Nanobody variants against tubulin polymerization-promoting protein family member 3

A helical tyrosine with glutamates on either side marks this site on the target, tubulin polymerization-promoting protein family member 3 from jawed vertebrates. The surrounding surface is mostly helical and rich in acidic side chains. The binder is a 126-residue nanobody. All structures and binding changes here are computed, and none has been checked by experiment.

Target sequence: MAENSDITSLEDSFRKFAIYGDTKATGQEMTGKNWSKLCKDCKVNDGKAITGTDVDIVFSKVKAKSARVITYEEFTKALEELSAKRFKGKSKEEAYEAICKLVAGKEPVSAGITV

Starting nanobody: EVQLVESGGGVVQPGGSLRLSCAASGFKFYKYYMHWVRQAPGKGPEWVSSILLFSHTIKYADSVKGRFTISRDNSKNTLYLQMNSLRPEDTALYYCARTLRYLSRSELESGYFDYSSQGTLVTVSS

Folding the sequences together gives this model.
């Protein structure tokens, strides 16, 4: 059955961004750099309701005190926190669903070296 | 405190129907994948069905596909299992469980759930 291949999931996007630019990464933890790239590529950072400063602040807020990375669980907390600001006027459930839909199924945009 | 409380079990004749409910509290239900698992007398746990974040991603064990329907109502923090065309081999303790992430079939069968309910007994017999 092709149901697993049809799942556009938040965790698949998390893993793809978590390994971006690092051939030895396992995809279990995400750096602040790749978190910021995720937010930009997925339009969580829309330059209006959510800026790069908001993205950086929430990363620092959800990560473990001494860590430089976030886990999948911390990533979901970051999205939830940003969702209220990104989708003002929606309920918590609707805002979280909306921000998850922005991210699910997305892949890192590769940096081009040609036009 | 995380709680999952199921209801709707009972005794039913073959060919009958039951609807199980699982009421959630103490956590943000809308963030979690939800699952039904059953355990027949003298056997290990058997994964039955899962419903993921967006409700459009639903999975069933082959043994129940076409007979059971999983659903959720996030406004009521409640998970459901509609069981139709019940057979004696469906007799089991049915419980609900949650996960934050997607689980493979192997992980579901091994019981890698964050939290599981106590269970409600479904008996299918003449």

Numbering is sequential along each chain and follows no antibody scheme. Mutations are always in the binder and are made on the template, the best design so far.

1. Phe54Leu replaces an aromatic ring in CDR2, the second binding loop, with a smaller aliphatic group. The starting nanobody has no reliable placement on the target, so the ring's contacts are unknown. The mutation is predicted to leave binding about unchanged. The placement stays uncertain, and the template is kept.

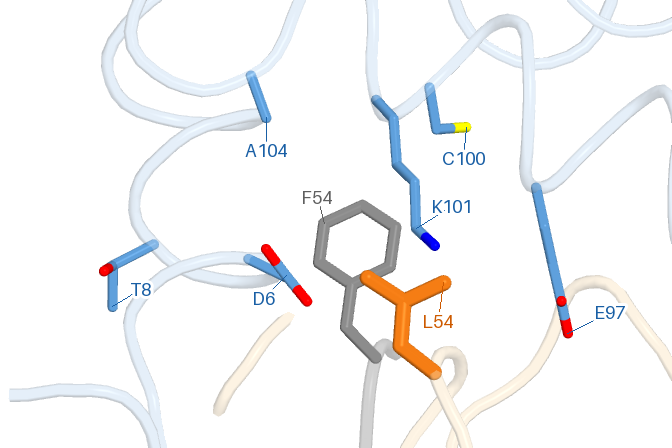
Phe54Leu, with the old side chain in gray, the new one in orange and target residues, including Asp6, Glu97 and Cys100, in blue. Here and below, any dashes link polar atoms that lie close in one sampled model; the description keeps to bonds found in a majority of the models.

2. Ile58Glu puts an acid at the end of CDR2, where the isoleucine has no assignable contacts. Toward the target, the variant is modelled as neither stronger nor weaker. There is still no dependable complex to interpret.

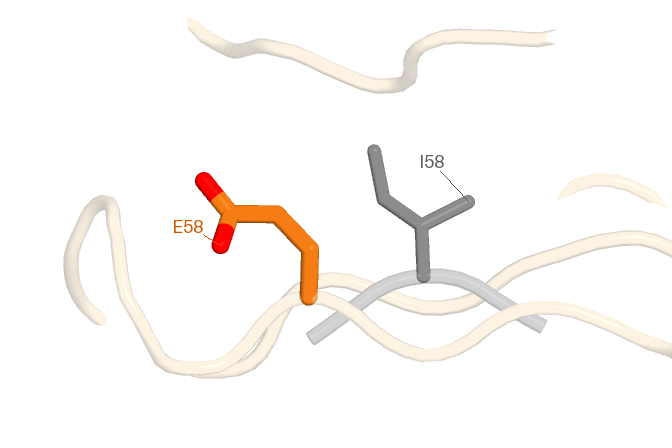
Ile58Glu, with no target residue near enough to be drawn.

3. Leu53Gln makes a hydrophobic CDR2 residue polar, again with the original partners unknown. In a word, the prediction is neutral. The docking remains unresolved, so the starting nanobody continues as template.

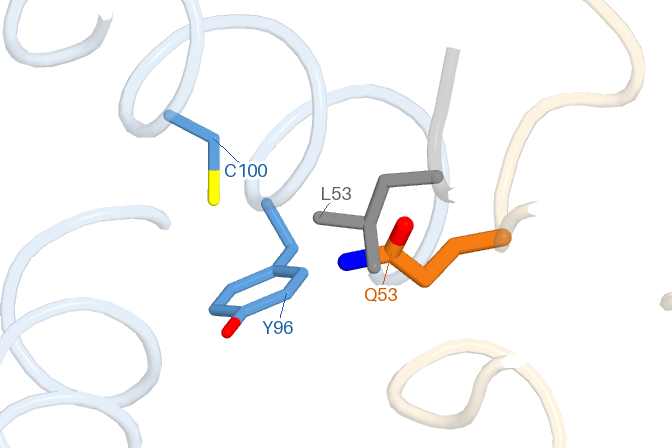
Leu53Gln beside target Tyr96 and Cys100.

4. Lys28Thr/Tyr30Phe removes a charge and a hydroxyl from CDR1, whose contacts are so far undefined. With these mutations, the complex is expected to form more readily, and the design becomes the template. A credible pose emerges, with Phe30 against target Lys92, Glu93 and Tyr96, and Thr28 grazing target Glu80. The plain ring may suit the tyrosine and the aliphatic stems of its charged neighbours, though this design cannot apportion the credit.

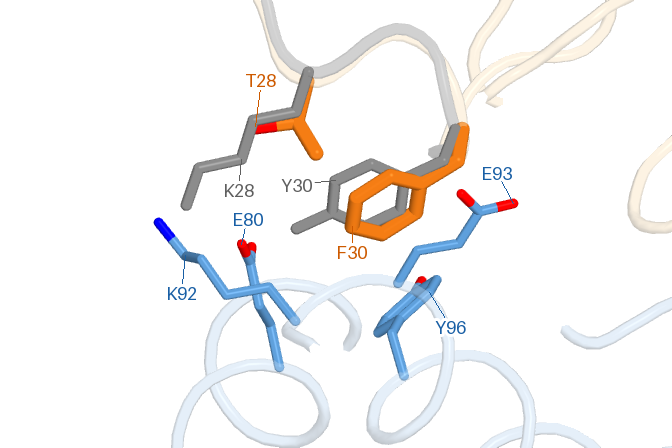
Lys28Thr/Tyr30Phe with target Glu80, Lys92, Glu93 and Tyr96.

5. Phe30Thr/His56Thr replaces the ring lying on target Lys92, Glu93 and Tyr96, along with a CDR2 histidine that has no lasting contact. Predicted binding appears greatly diminished. The binder can no longer be placed reliably. Loss of the ring is a plausible cause, but His56Thr may contribute.

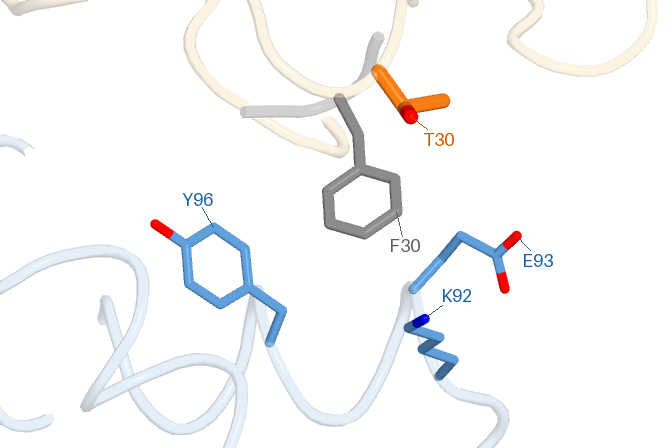
Phe30Thr with target Lys92, Glu93 and Tyr96.

6. Phe30Asn alone exchanges that same ring for a small amide. It is predicted to weaken binding sharply. The pose again becomes uncertain, suggesting that this patch needs a broad nonpolar face that short polar side chains cannot supply.

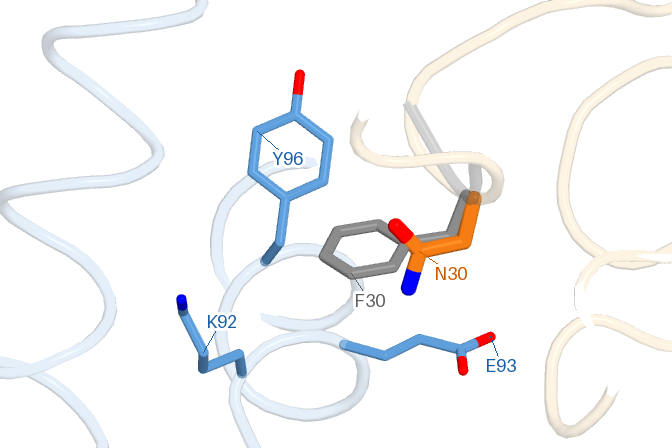
Phe30Asn, laid onto the template's pose, with target Lys92, Glu93 and Tyr96.

7. Tyr102Asn alters a CDR3 residue that makes a backbone hydrogen bond with target Glu11. The computed variant binds about as well as the template, which is retained. The bond survives, probably because it does not depend on the ring.

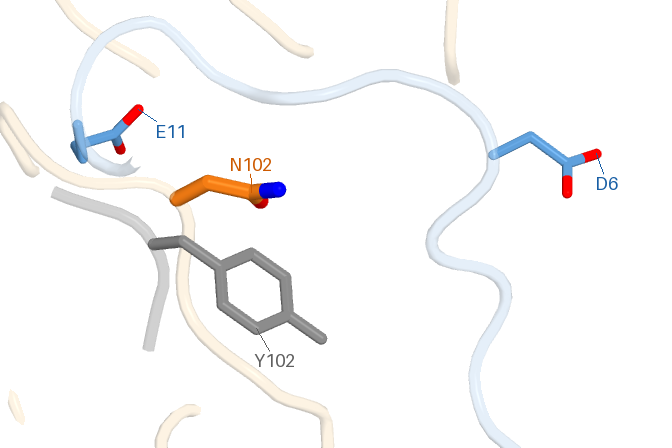
Tyr102Asn near target Asp6 and Glu11.

8. Tyr33Met gives CDR1 a flexible thioether in place of a ring with no consistent target contact. The predicted verdict is much better, and this design becomes the template. Met33 rests on target Ile7, while target Asn4 gains packing from binder Leu52 and a backbone hydrogen bond with binder Leu53. The slimmer side chain may let the target's N-terminal segment settle closer.

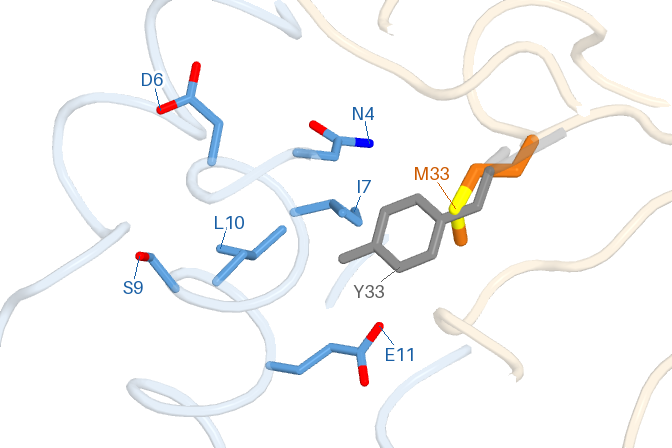
Tyr33Met with target Asn4, Ile7 and their neighbours.

9. Leu100His changes a CDR3 leucine nestled against target Tyr72, Glu73 and Thr76. The complex is expected to form far less readily. No trustworthy pose remains, perhaps because a polar, flat imidazole fits poorly where the branched hydrocarbon sits.

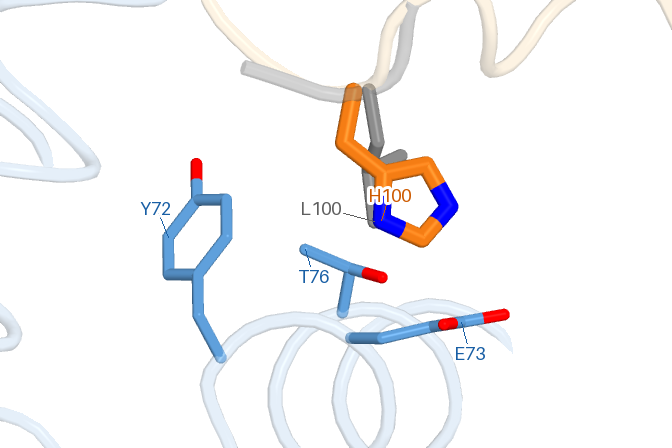
Leu100His with target Tyr72, Glu73 and Thr76.

10. Thr28His/Phe54Tyr alters a threonine now hydrogen-bonded to target Glu80 and a ring touching target Asp6, Tyr96, Glu97 and Cys100. Modelled binding appears much reduced. His28 keeps the bond and adds packing on Glu80, but Tyr54 loses Asp6 and Tyr96, and binder Leu53 loses its bond to target Asn4. The added hydroxyl may displace the ring, although neither mutation is tested alone.

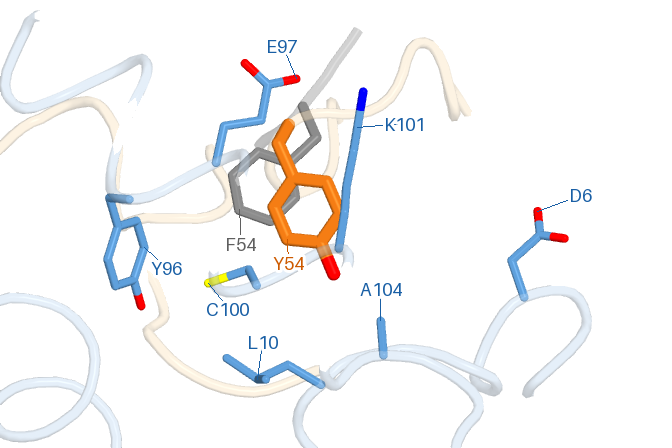
Phe54Tyr among target residues including Asp6, Tyr96, Glu97 and Cys100.

11. Leu100Thr shortens the side chain that meets target Tyr72, Glu73 and Thr76. It is predicted to weaken binding greatly. Thr100 reaches only the first two and the pose shifts. Binder Lys31 loses its hydrogen bond to target Thr76, and binder Leu52 and Leu53 lose their contacts with target Asn4. Leucine's nonpolar bulk seems to help position the whole interface.

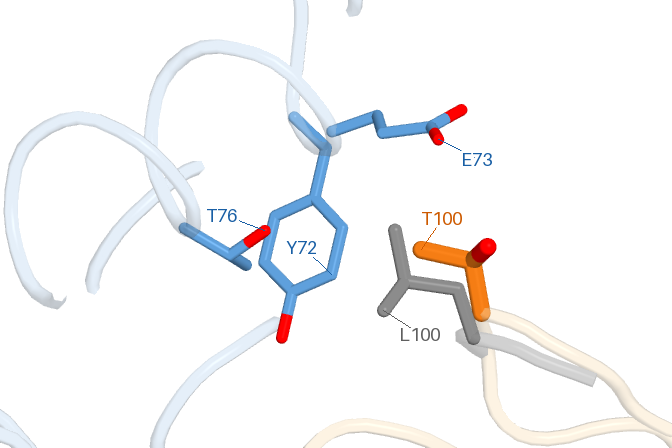
Leu100Thr with target Tyr72, Glu73 and Thr76.

12. Lys31His replaces a CDR1 lysine that forms a salt bridge with target Glu80, hydrogen-bonds to target Thr76 and leans on target Tyr96. The variant is modelled as much the weaker binder. His31 keeps the packing, adds target Lys77 and hydrogen-bonds to Glu80, but the salt bridge and Thr76 bond disappear. Packing elsewhere on target Glu3, Asn4 and Asp6 also goes. Histidine probably lacks the necessary reach and charge.

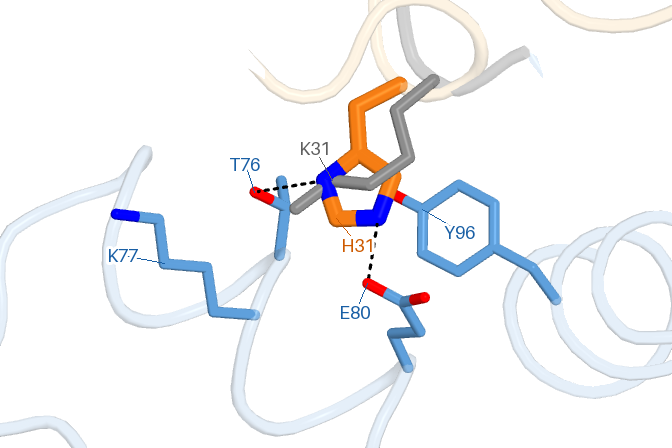
Lys31His with target Thr76, Lys77, Glu80 and Tyr96.

13. Phe30Tyr/Lys31Arg adds a hydroxyl to the ring on target Lys92, Glu93 and Tyr96, and enlarges the cation paired with target Glu80. In short, the prediction is a tie, and the template stands. Tyr30 adds a hydrogen bond to Glu80, and Arg31 keeps the salt bridge. Losses may offset this, as binder Phe54 leaves target Asp6 and Cys100 and the backbone bond to target Asn4 breaks.

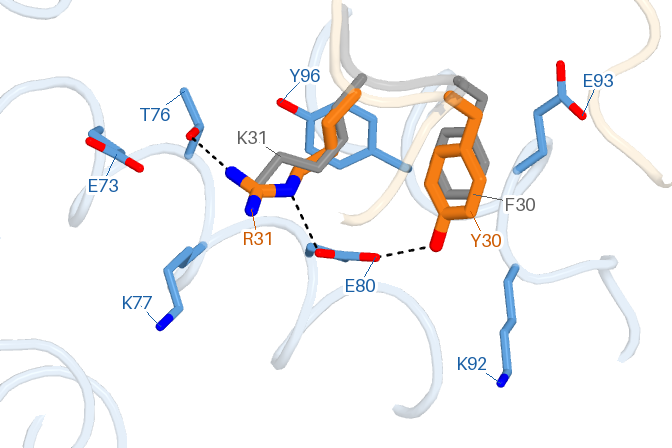
Phe30Tyr/Lys31Arg with target residues including Thr76, Glu80, Glu93 and Tyr96.

14. Arg101Tyr removes a CDR3 cation lying against target Glu11 and Tyr72. The complex is expected to form much less readily. Tyr101 retains only Tyr72, and binder Leu53 loses its bond to target Asn4. A long, positive side chain likely suits the acidic Glu11 better, even without a modelled salt bridge.

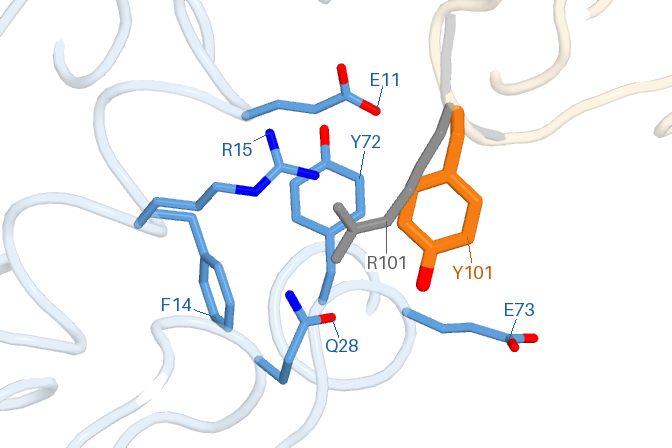
Arg101Tyr with target residues including Glu11, Phe14 and Tyr72.

15. Lys31Arg alone changes the lysine engaging target Thr76, Glu80 and Tyr96. Predicted binding appears enhanced, and the design becomes the template. Arg31 preserves those interactions and reaches target Lys77, while binder Thr28 settles against Glu80. The broader cation apparently outweighs the loss of both CDR2 contacts with target Asn4. This also suggests that Tyr30 cancels the benefit in design 13.

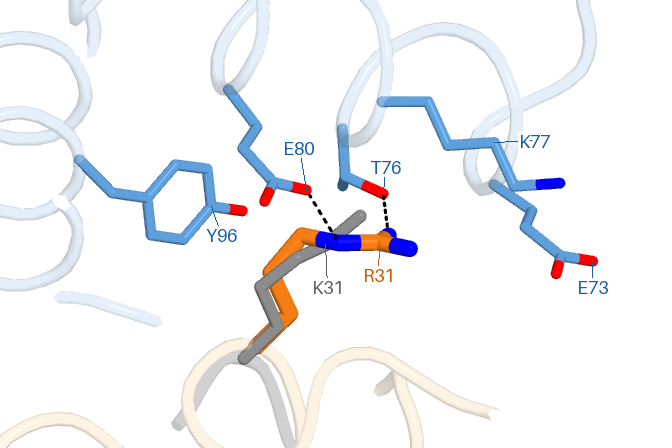
Lys31Arg with target Glu73, Thr76, Lys77, Glu80 and Tyr96.

16. Phe54Ile/His56Arg replaces the ring covering target Tyr96, Glu97 and Cys100 and a histidine just brushing target Asp6 and Glu97. The pair is predicted to weaken binding. Ile54 only skims Glu97, though binder Leu53 picks up Tyr96. Arg56 forms a salt bridge with Glu97 but sits near target Lys101, and binder Arg101 approaches target Arg15. Lost ring packing and charge repulsion may both contribute.

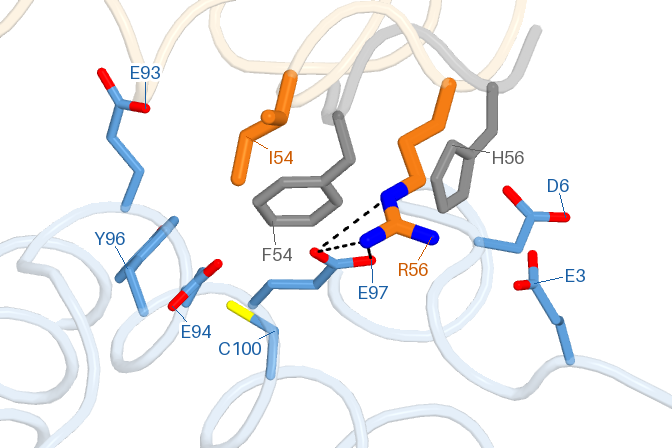
Phe54Ile/His56Arg with target residues including Asp6, Tyr96, Glu97 and Cys100.

17. Leu52Glu puts a charge on a CDR2 position in slight contact with target Ile7. The variant is computed to be the weaker binder. Glu52 keeps that marginal contact, but binder Met33 leaves Ile7 and binder Tyr102 loses its backbone bond to target Glu11. The carboxylate may repel the target's acidic N-terminal segment.

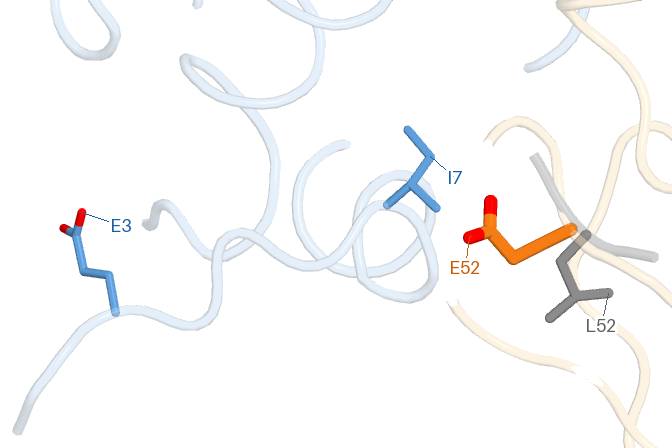
Leu52Glu near target Glu3 and Ile7.

The best design overall is design 15, which carries Lys28Thr/Tyr30Phe/Lys31Arg/Tyr33Met. It is predicted to bind far better than the starting nanobody, and its interface is modelled with confidence.

Final nanobody: EVQLVESGGGVVQPGGSLRLSCAASGFTFFRYMMHWVRQAPGKGPEWVSSILLFSHTIKYADSVKGRFTISRDNSKNTLYLQMNSLRPEDTALYYCARTLRYLSRSELESGYFDYSSQGTLVTVSS

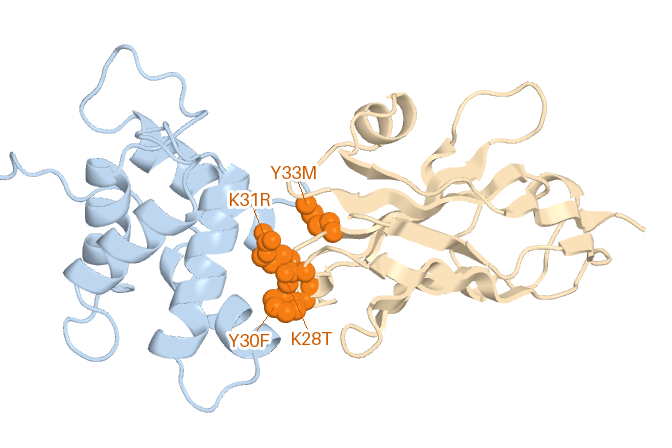
The final complex, with the target in pale blue, the binder in pale orange and side chains that differ from the start as orange spheres.

Against this target, the predictions favor nonpolar packing combined with long cations beside glutamates. In CDR1, that means phenylalanine at 30 against target Lys92, Glu93 and Tyr96, arginine at 31 for target Thr76 and Glu80, and flexible methionine at 33 on target Ile7. In CDR3, they favor leucine at 100 on target Tyr72 and Glu73, and arginine at 101 by target Glu11, while position 102 tolerates asparagine. Binder Thr28 and Phe54 look worth keeping, though the support comes from paired mutations. Binder Lys59 and Asn74 add untested polar contacts with target Glu3 and Glu93, respectively.

The predictions disfavor polar replacements at binder positions 30 and 100, histidine at 31, tyrosine at 33 or 101, and an acid at 52. They also suggest caution with a new salt bridge that brings like charges together or comes at the expense of packing.